Human nucleoside diphosphate kinase B is an enzyme that transfers a phosphate from nucleoside triphosphates to nucleoside diphosphates. The site considered here combined a largely hydrophobic patch, formed by a helix and the loop before it, with a neighbouring polar cleft rich in basic side chains.

Target sequence: MANLERTFIAIKPDGVQRGLVGEIIKRFEQKGFRLVAMKFLRASEEHLKQHYIDLKDRPFFPGLVKYMNSGPVVAMVWEGLNVVKTGRVMLGETNPADSKPGTIRGDFCIQVGRNIIHGSDSVKSAEKEISLWFKPEELVDYKSCAHDWVYE

The starting design was a 72-residue minibinder that met this site with two helices: SEAERQAAEDRYQLGEAQAFAVELLREMGRVREIMARDGPTRETEEHYNMLDSLLSATYDLIFWLQEQLARQ

Backbone model:
């Protein structure tokens, strides 16, 4: 078997407040992806400064860090074939008004400022985000009993 | 007052975030045009997706700042 790809998925504070954590997890499980790690936390400002480092020189950077520090998130790592691209398809479009029914945002969101979830934009970004949010020992090494029923 | 100072800072950051969102939308449009013309590549798809992630984060900030200002 080839090594399977991993992605970082974060349920943002609005998704947490709306009680959508269980439903979002259910969608990834039902797709056949394997949960590798999960934590519920309020991210520190130091953490968020690293997460958004590409924006460090923008005038709104302090506000972005302050906003994301303002509420709890659920950080997750999911594994599976093509999970980065497939995960983004499952999320839908950034603007929920453009998101198709059947996607997370298409089914649960109305306005762009309340789009509830983040997913990694590339494999490289996923690796960076995973290493930033999880220590190696927090990534759970186990074999899914369902593997041979999901993959050829 | 401290409240007035905070509101002025929130308005400043809101304006900057809105300008950045416009910048992101323009660049995403340019990348989309390149992909339509030449077909997508791994590089152009990843660039588009990175811009889209930044746009999502920027809209989160815009809405949050609007809420802060509305509470004042």
């Amino acid at each position: 078997m080839a090594n399977l790809e991993r992605t970082f998925i974060a349920i943002k504070p609005d998704g947490v407040q709306r009680g959508l954590v269980g439903e979002i997890i259910k969608r990834f499980e039902q797709k056949g992806f394997r949960l590798v790690a999960m934590k519920f936390l309020r991210a520190s400002e130091e953490h968020l400064k690293q997460h958004y480092i590409d924006l460090k020189d923008r005038p709104f950077f302090p506000g972005l860090v302050k906003y994301m520090n303002s509420g709890p998130v659920v950080a997750m790592v999911w594994e599976g074939l093509n999970v980065v691209k497939t995960g983004r398809v499952m999320l839908g479009e950034t603007n929920p008004a453009d998101s198709k029914p059947g996607t997370i945002r298409g089914d649960f969101c109305i306005q762009v400022g309340r789009n509830i979830i983040h997913g990694s934009d590339s494999v490289k970004s996923a690796e960076k985000e995973i290493s930033l949010w999880f220590k190696p020992e927090e990534l759970v090494d186990y074999k899914s009993c369902a593997h041979d029923w999901v993959y050829e | 007052s401290e409240a007035e100072r905070q509101a002025a800072e929130d308005r400043y950051q809101l304006g900057e975030a809105q300008a950045f969102a416009v910048e992101l939308l323009r660049e995403m449009g340019r990348v989309r045009e390149i992909m339509a013309r030449d077909g997508p590549t791994r590089e152009t798809e990843e660039h588009y997706n990175m811009l889209d992630s930044l746009l999502s984060a920027t809209y989160d900030l815009i809405f949050w700042l609007q809420e802060q200002l509305a509470r004042q």

All structures and effects on binding described here were predicted computationally, and none was measured at the bench.

In the starting model, binder helix 1 lay across target L55, R58, P59 and F60. Helix 2 ran from target D121 and R88, past T94 and N115, to Y67 and R114, and also placed binder L61 against the hydrophobic patch. Each mutant was made from the current lead, the best design up to that point, and compared with it.

The first mutant, Y59E in binder helix 2, was predicted to bind about as well as the starting design. The tyrosine had rested against target T94 and V112, whereas the glutamate kept only V112. The aromatic ring therefore seemed dispensable, though an acid offered no advantage, and the starting design remained the current lead.

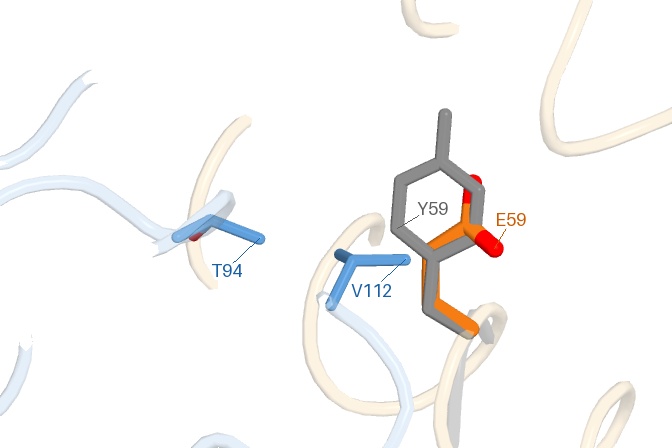
Binder Y59E is shown with target T94 and V112, with the old side chain in gray, the new one in orange and target residues in blue. Throughout, dashed lines are the polar contacts of just the one model drawn; the text follows the consensus of the predictions, so the two can differ.

D52T, earlier in the same helix, was expected to leave affinity essentially unchanged. Binder D52 had formed a salt bridge with target R88 and a hydrogen bond to target T94. Threonine hydrogen-bonded to that arginine and held T94 through a backbone hydrogen bond. A neutral polar residue that retained both partners was apparently an adequate stand-in, but it was not kept.

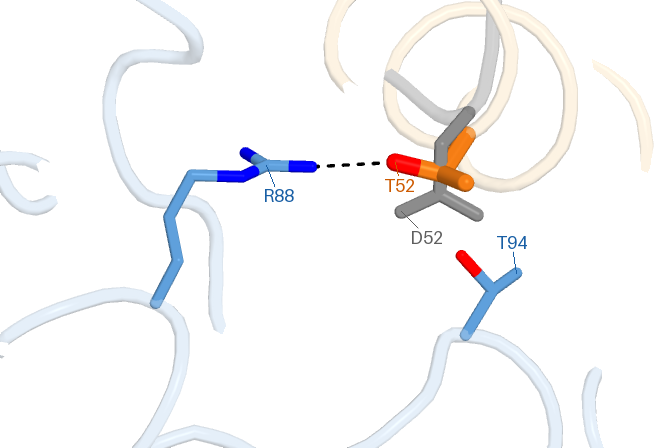
Binder D52T is shown beside target R88 and T94.

E67Y, near the end of helix 2, was predicted to impair binding. The glutamate had been paired with R114 in a target loop, and the tyrosine found no stable partner. Binder F63 also lost its contact with target G113. The simplest reading was that the salt bridge helped secure this end of the helix, which an uncharged ring could not do. E67 stayed.

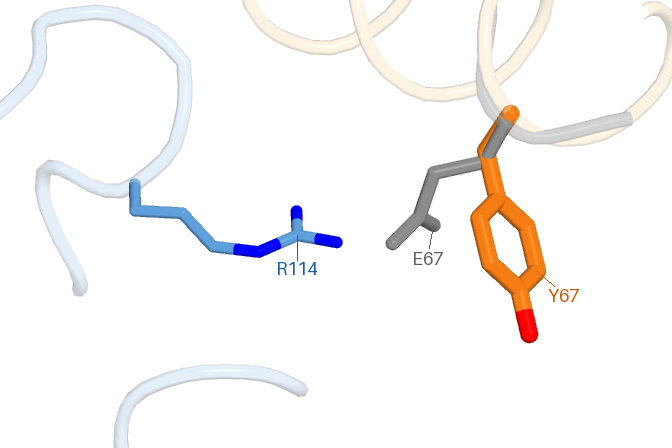
Binder E67Y is shown with target R114.

With Y59M, predicted binding was about the same as for the current lead, which was retained. Like glutamate before it, methionine touched target V112 but not T94. The salt bridge from binder E23 to target R58 also disappeared. Since aromatic, acidic and flexible hydrophobic side chains all fared alike, binder position 59 looked permissive.

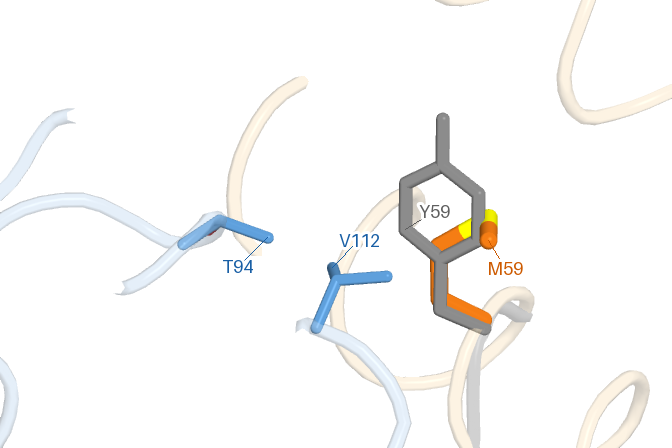
Binder Y59M is shown against target T94 and V112.

Q6E, early in helix 1, had no appreciable effect on predicted binding and was set aside. The glutamine had only grazed target K66. An acid might in principle pair with that lysine, but the glutamate made no lasting contact with the target, probably because it sat too far out on the rim.

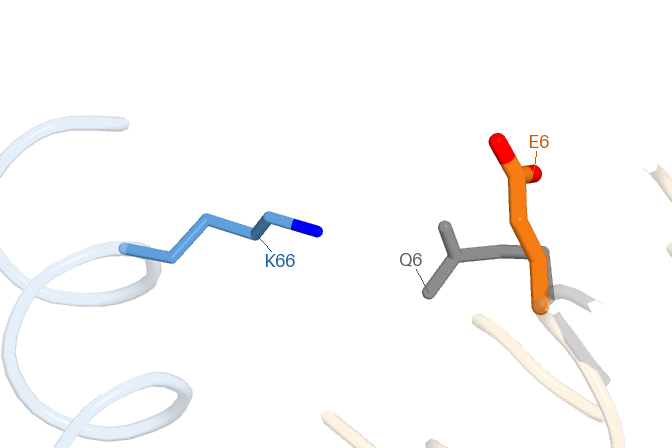
Binder Q6E is shown with target K66.

N49E in helix 2 was expected neither to enhance nor to reduce affinity. The asparagine had leaned on target R88 and D121. Glutamate stayed against D121 and formed a salt bridge and a backbone hydrogen bond with R88. However, binder S53 lost its own hydrogen bond to that arginine, and packing shifted elsewhere along the helix. The gains and losses may have cancelled, and the substitution was not adopted.

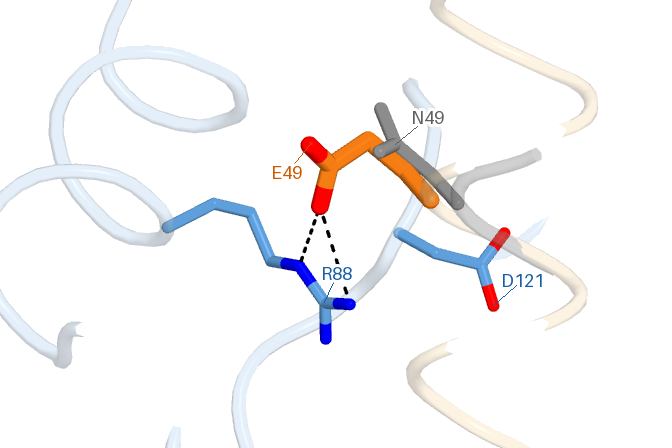
Binder N49E is shown alongside target R88 and D121.

S56R, in the middle of helix 2, was predicted to bind far worse. The small serine had fitted against target T94 and hydrogen-bonded to target N115. Arginine made hydrogen bonds to target T94 and the backbone of G92, but brought its positive charge close to target R88 and R105. Repulsion in this basic cleft, perhaps compounded by bulk, probably outweighed the new bonds, and serine was retained.

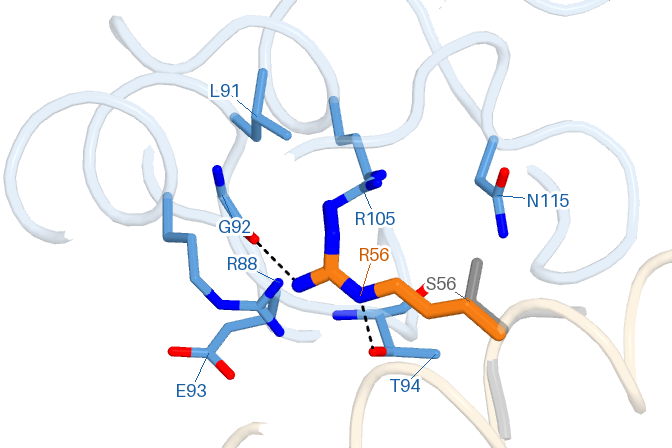
Binder S56R is shown among target R88, L91, G92, E93, T94, R105 and N115.

The double mutant S56N/L61I was expected to reduce affinity slightly. Binder N56 kept the hydrogen bond to target N115 and added one to K12, but gave up the serine's packing against T94. Binder I61 touched target F60, G63 and L64, just as leucine had. Among other shifts, binder E23 lost its salt bridge to target R58, and binder S53 its hydrogen bond to target R88. The small penalty could not be assigned to either substitution, and neither was carried forward.

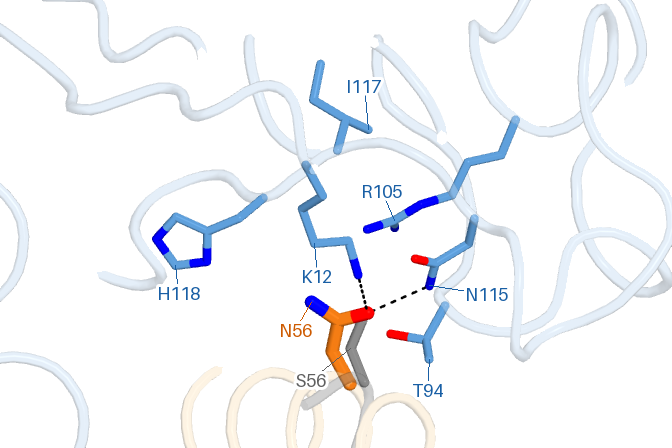
Binder S56N is shown with target K12, T94, R105, N115, I117 and H118.

E23S in helix 1 left predicted affinity about where it was. The glutamate's salt bridge with target R58 was lost, and the shorter serine had no consistent contact in its place. This ion pair thus seemed to matter less than the one between binder E67 and target R114, a reminder that salt bridges in a model are not all worth the same. The starting design was still the current lead.

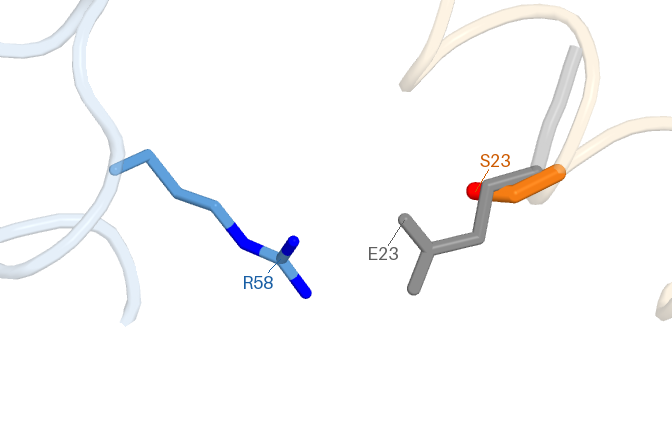
Binder E23S is shown near target R58.

E16A/D60G, with one substitution in each helix, was predicted to improve binding. Binder A16 lay against target P59, as the glutamate had. Binder D60 had contacted target Y67 and formed a salt bridge with target K12, whereas glycine only brushed target Y67 and G113. Meanwhile, binder L61 gained a contact with target Y67.

Giving up a salt bridge and putting glycine into a helix would ordinarily be costly. Removing the aspartate may have let the helix settle more closely, or spared the cost of stripping water from a carboxylate. Neither substitution was tested alone, however, so the gain belonged to the pair. This mutant became the current lead.

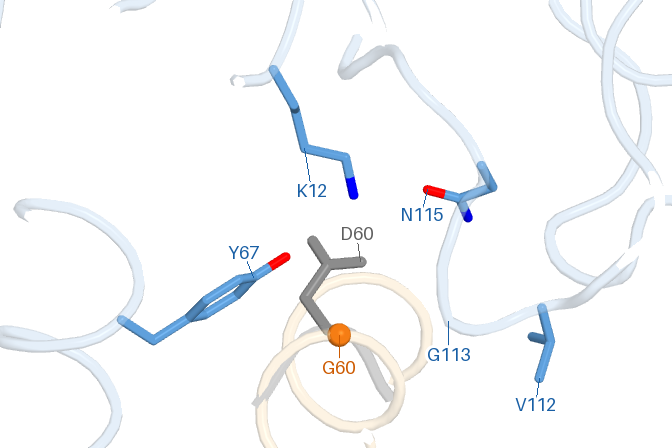
Binder D60G is shown with target K12, Y67, V112, G113 and N115.

On that background, S53N in helix 2 was expected to enhance affinity. The serine had hydrogen-bonded to target R88. Asparagine preserved that interaction and also bonded to the backbone of G119, in a target strand. Its longer amide side chain plausibly reached a group that the hydroxyl could not, without bringing positive charge into the cleft. The substitution was carried forward with E16A/D60G.

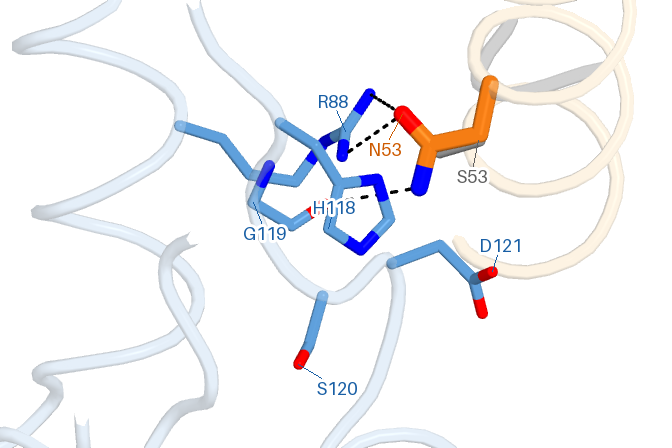
Binder S53N is shown beside target R88, H118, G119, S120 and D121.

L54K, at the adjacent binder position, was predicted to bind slightly better. Both leucine and lysine lay against target L55, the lysine presumably using the hydrocarbon part of its side chain. Target D54 was nearby, but no salt bridge to it appeared, so the contacts did not explain the small gain. L54K was added to the current lead.

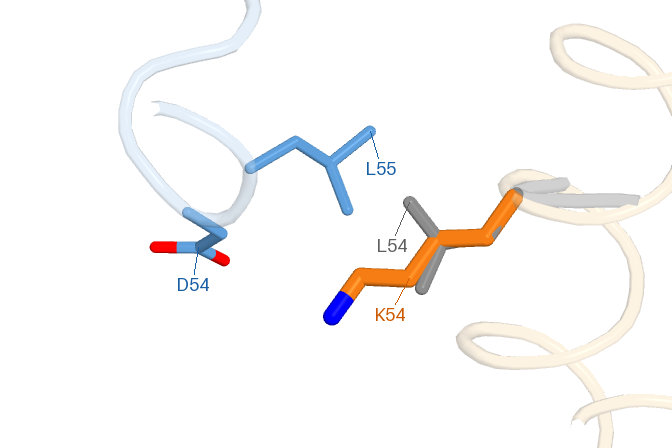
Binder L54K is shown with target D54 and L55.

F63G, late in helix 2, made little difference to predicted binding and was not kept. The phenylalanine had rested on target R114, which glycine scarcely reached. Elsewhere, binder S56 gained hydrogen bonds to target K12 and R105, while binder D52 came close to the like charge of target E93. Either the ring contributed little or these adjustments, taken together, made up for it.

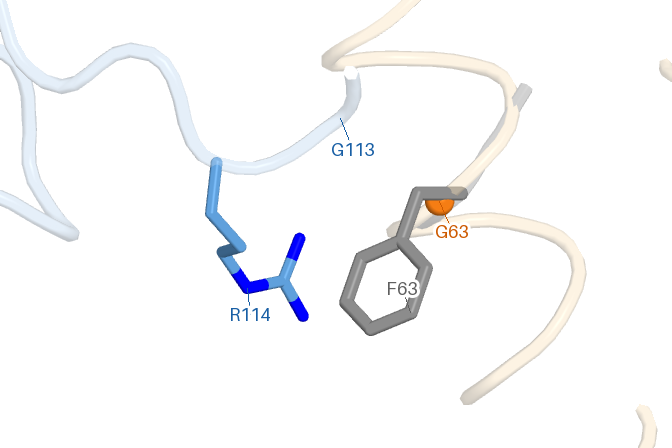
Binder F63G is shown next to target G113 and R114.

A16W/F63D was predicted to bind on a par with the current lead. Tryptophan at binder position 16 contacted target P59, just as alanine had. Aspartate at binder position 63 replaced the ring's packing on target R114 with a salt bridge and also touched target G113. Both changes looked chemically reasonable, yet together they brought no net benefit, and opposing effects could not be excluded. Neither was retained.

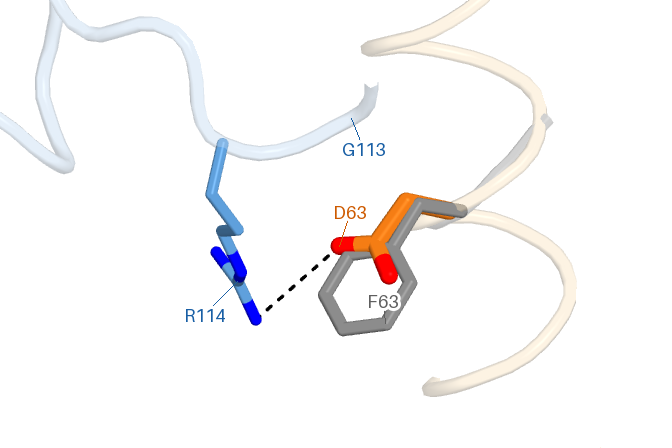
Binder F63D is shown with target G113 and R114.

L61Q in helix 2 was expected to reduce affinity. The leucine had nestled among target F60, G63, L64 and Y67. Glutamine still touched the first two and hydrogen-bonded to the backbone of target L64, but no longer packed against Y67. Contacts shifted on helix 1 as well, where binder Q13 moved its hydrogen bond from the backbone of target G63 to that of P59. A polar amide was probably a poor match for this hydrophobic surface, even with a hydrogen bond available, and leucine stayed.

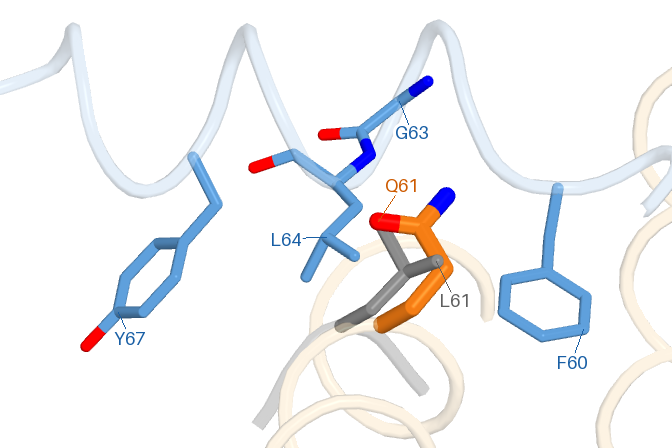
Binder L61Q is shown against target F60, G63, L64 and Y67.

K54D reversed a charge on helix 2 and was predicted to leave binding much the same, so the current lead stood. The binder's aspartate contacted target L55, as lysine and leucine had. Tolerance of either charge argued against a specific electrostatic explanation for the slight predicted gain from L54K.

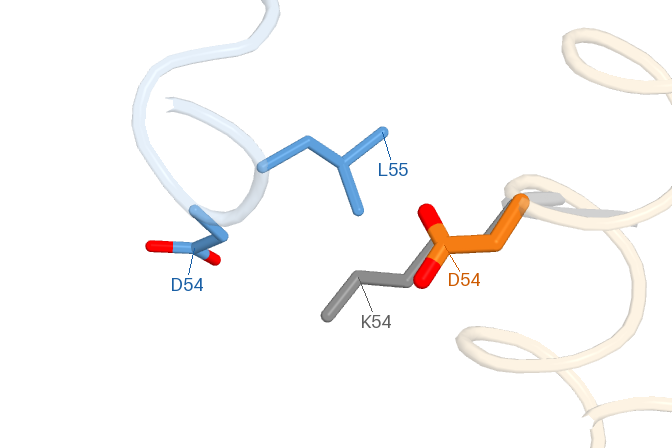
Binder K54D is shown beside target D54 and L55.

The best design overall was E16A/S53N/L54K/D60G, which was predicted to bind far better than the starting design and had a confidently modelled interface.

Final sequence: SEAERQAAEDRYQLGAAQAFAVELLREMGRVREIMARDGPTRETEEHYNMLDNKLSATYGLIFWLQEQLARQ

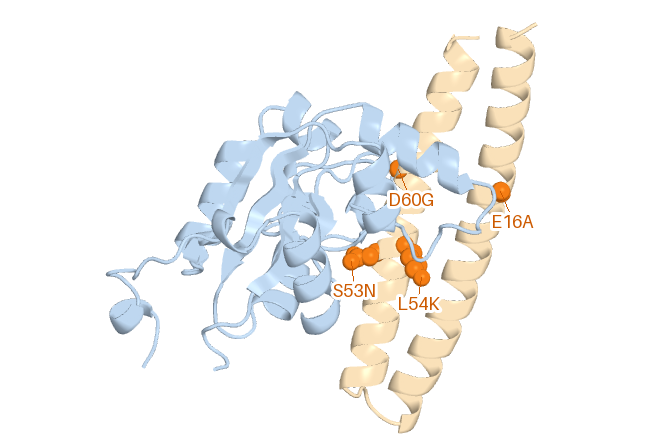
The whole final complex is shown with the target in pale blue, the binder in pale orange and the side chains that differ from the start as orange spheres.

Taken together, the predictions favored a binder that matched each part of the site in kind. The hydrophobic patch around target F60, L64 and Y67 was best served by leucine at binder position 61. Binder Y12, Q13, A17, F20 and W64 covered the surrounding surface, although their importance was never tested. In the basic cleft, the predictions favored a small polar serine at binder position 56 and an asparagine at 53 that could reach both target R88 and the backbone of G119. They also favored an acid at binder position 67, opposite target R114, and alanine at 16 together with glycine at 60 in place of the original acids.

Binder positions 6, 23, 49, 52, 59 and 63 tolerated the replacements tried, and 54 accepted either charge, so adding or removing a salt bridge was by itself a poor guide to predicted affinity. The changes to avoid were a polar side chain such as glutamine at binder position 61, exchanging the acid at 67 for an aromatic ring and, above all, a large positive residue at 56, close to target R88 and R105.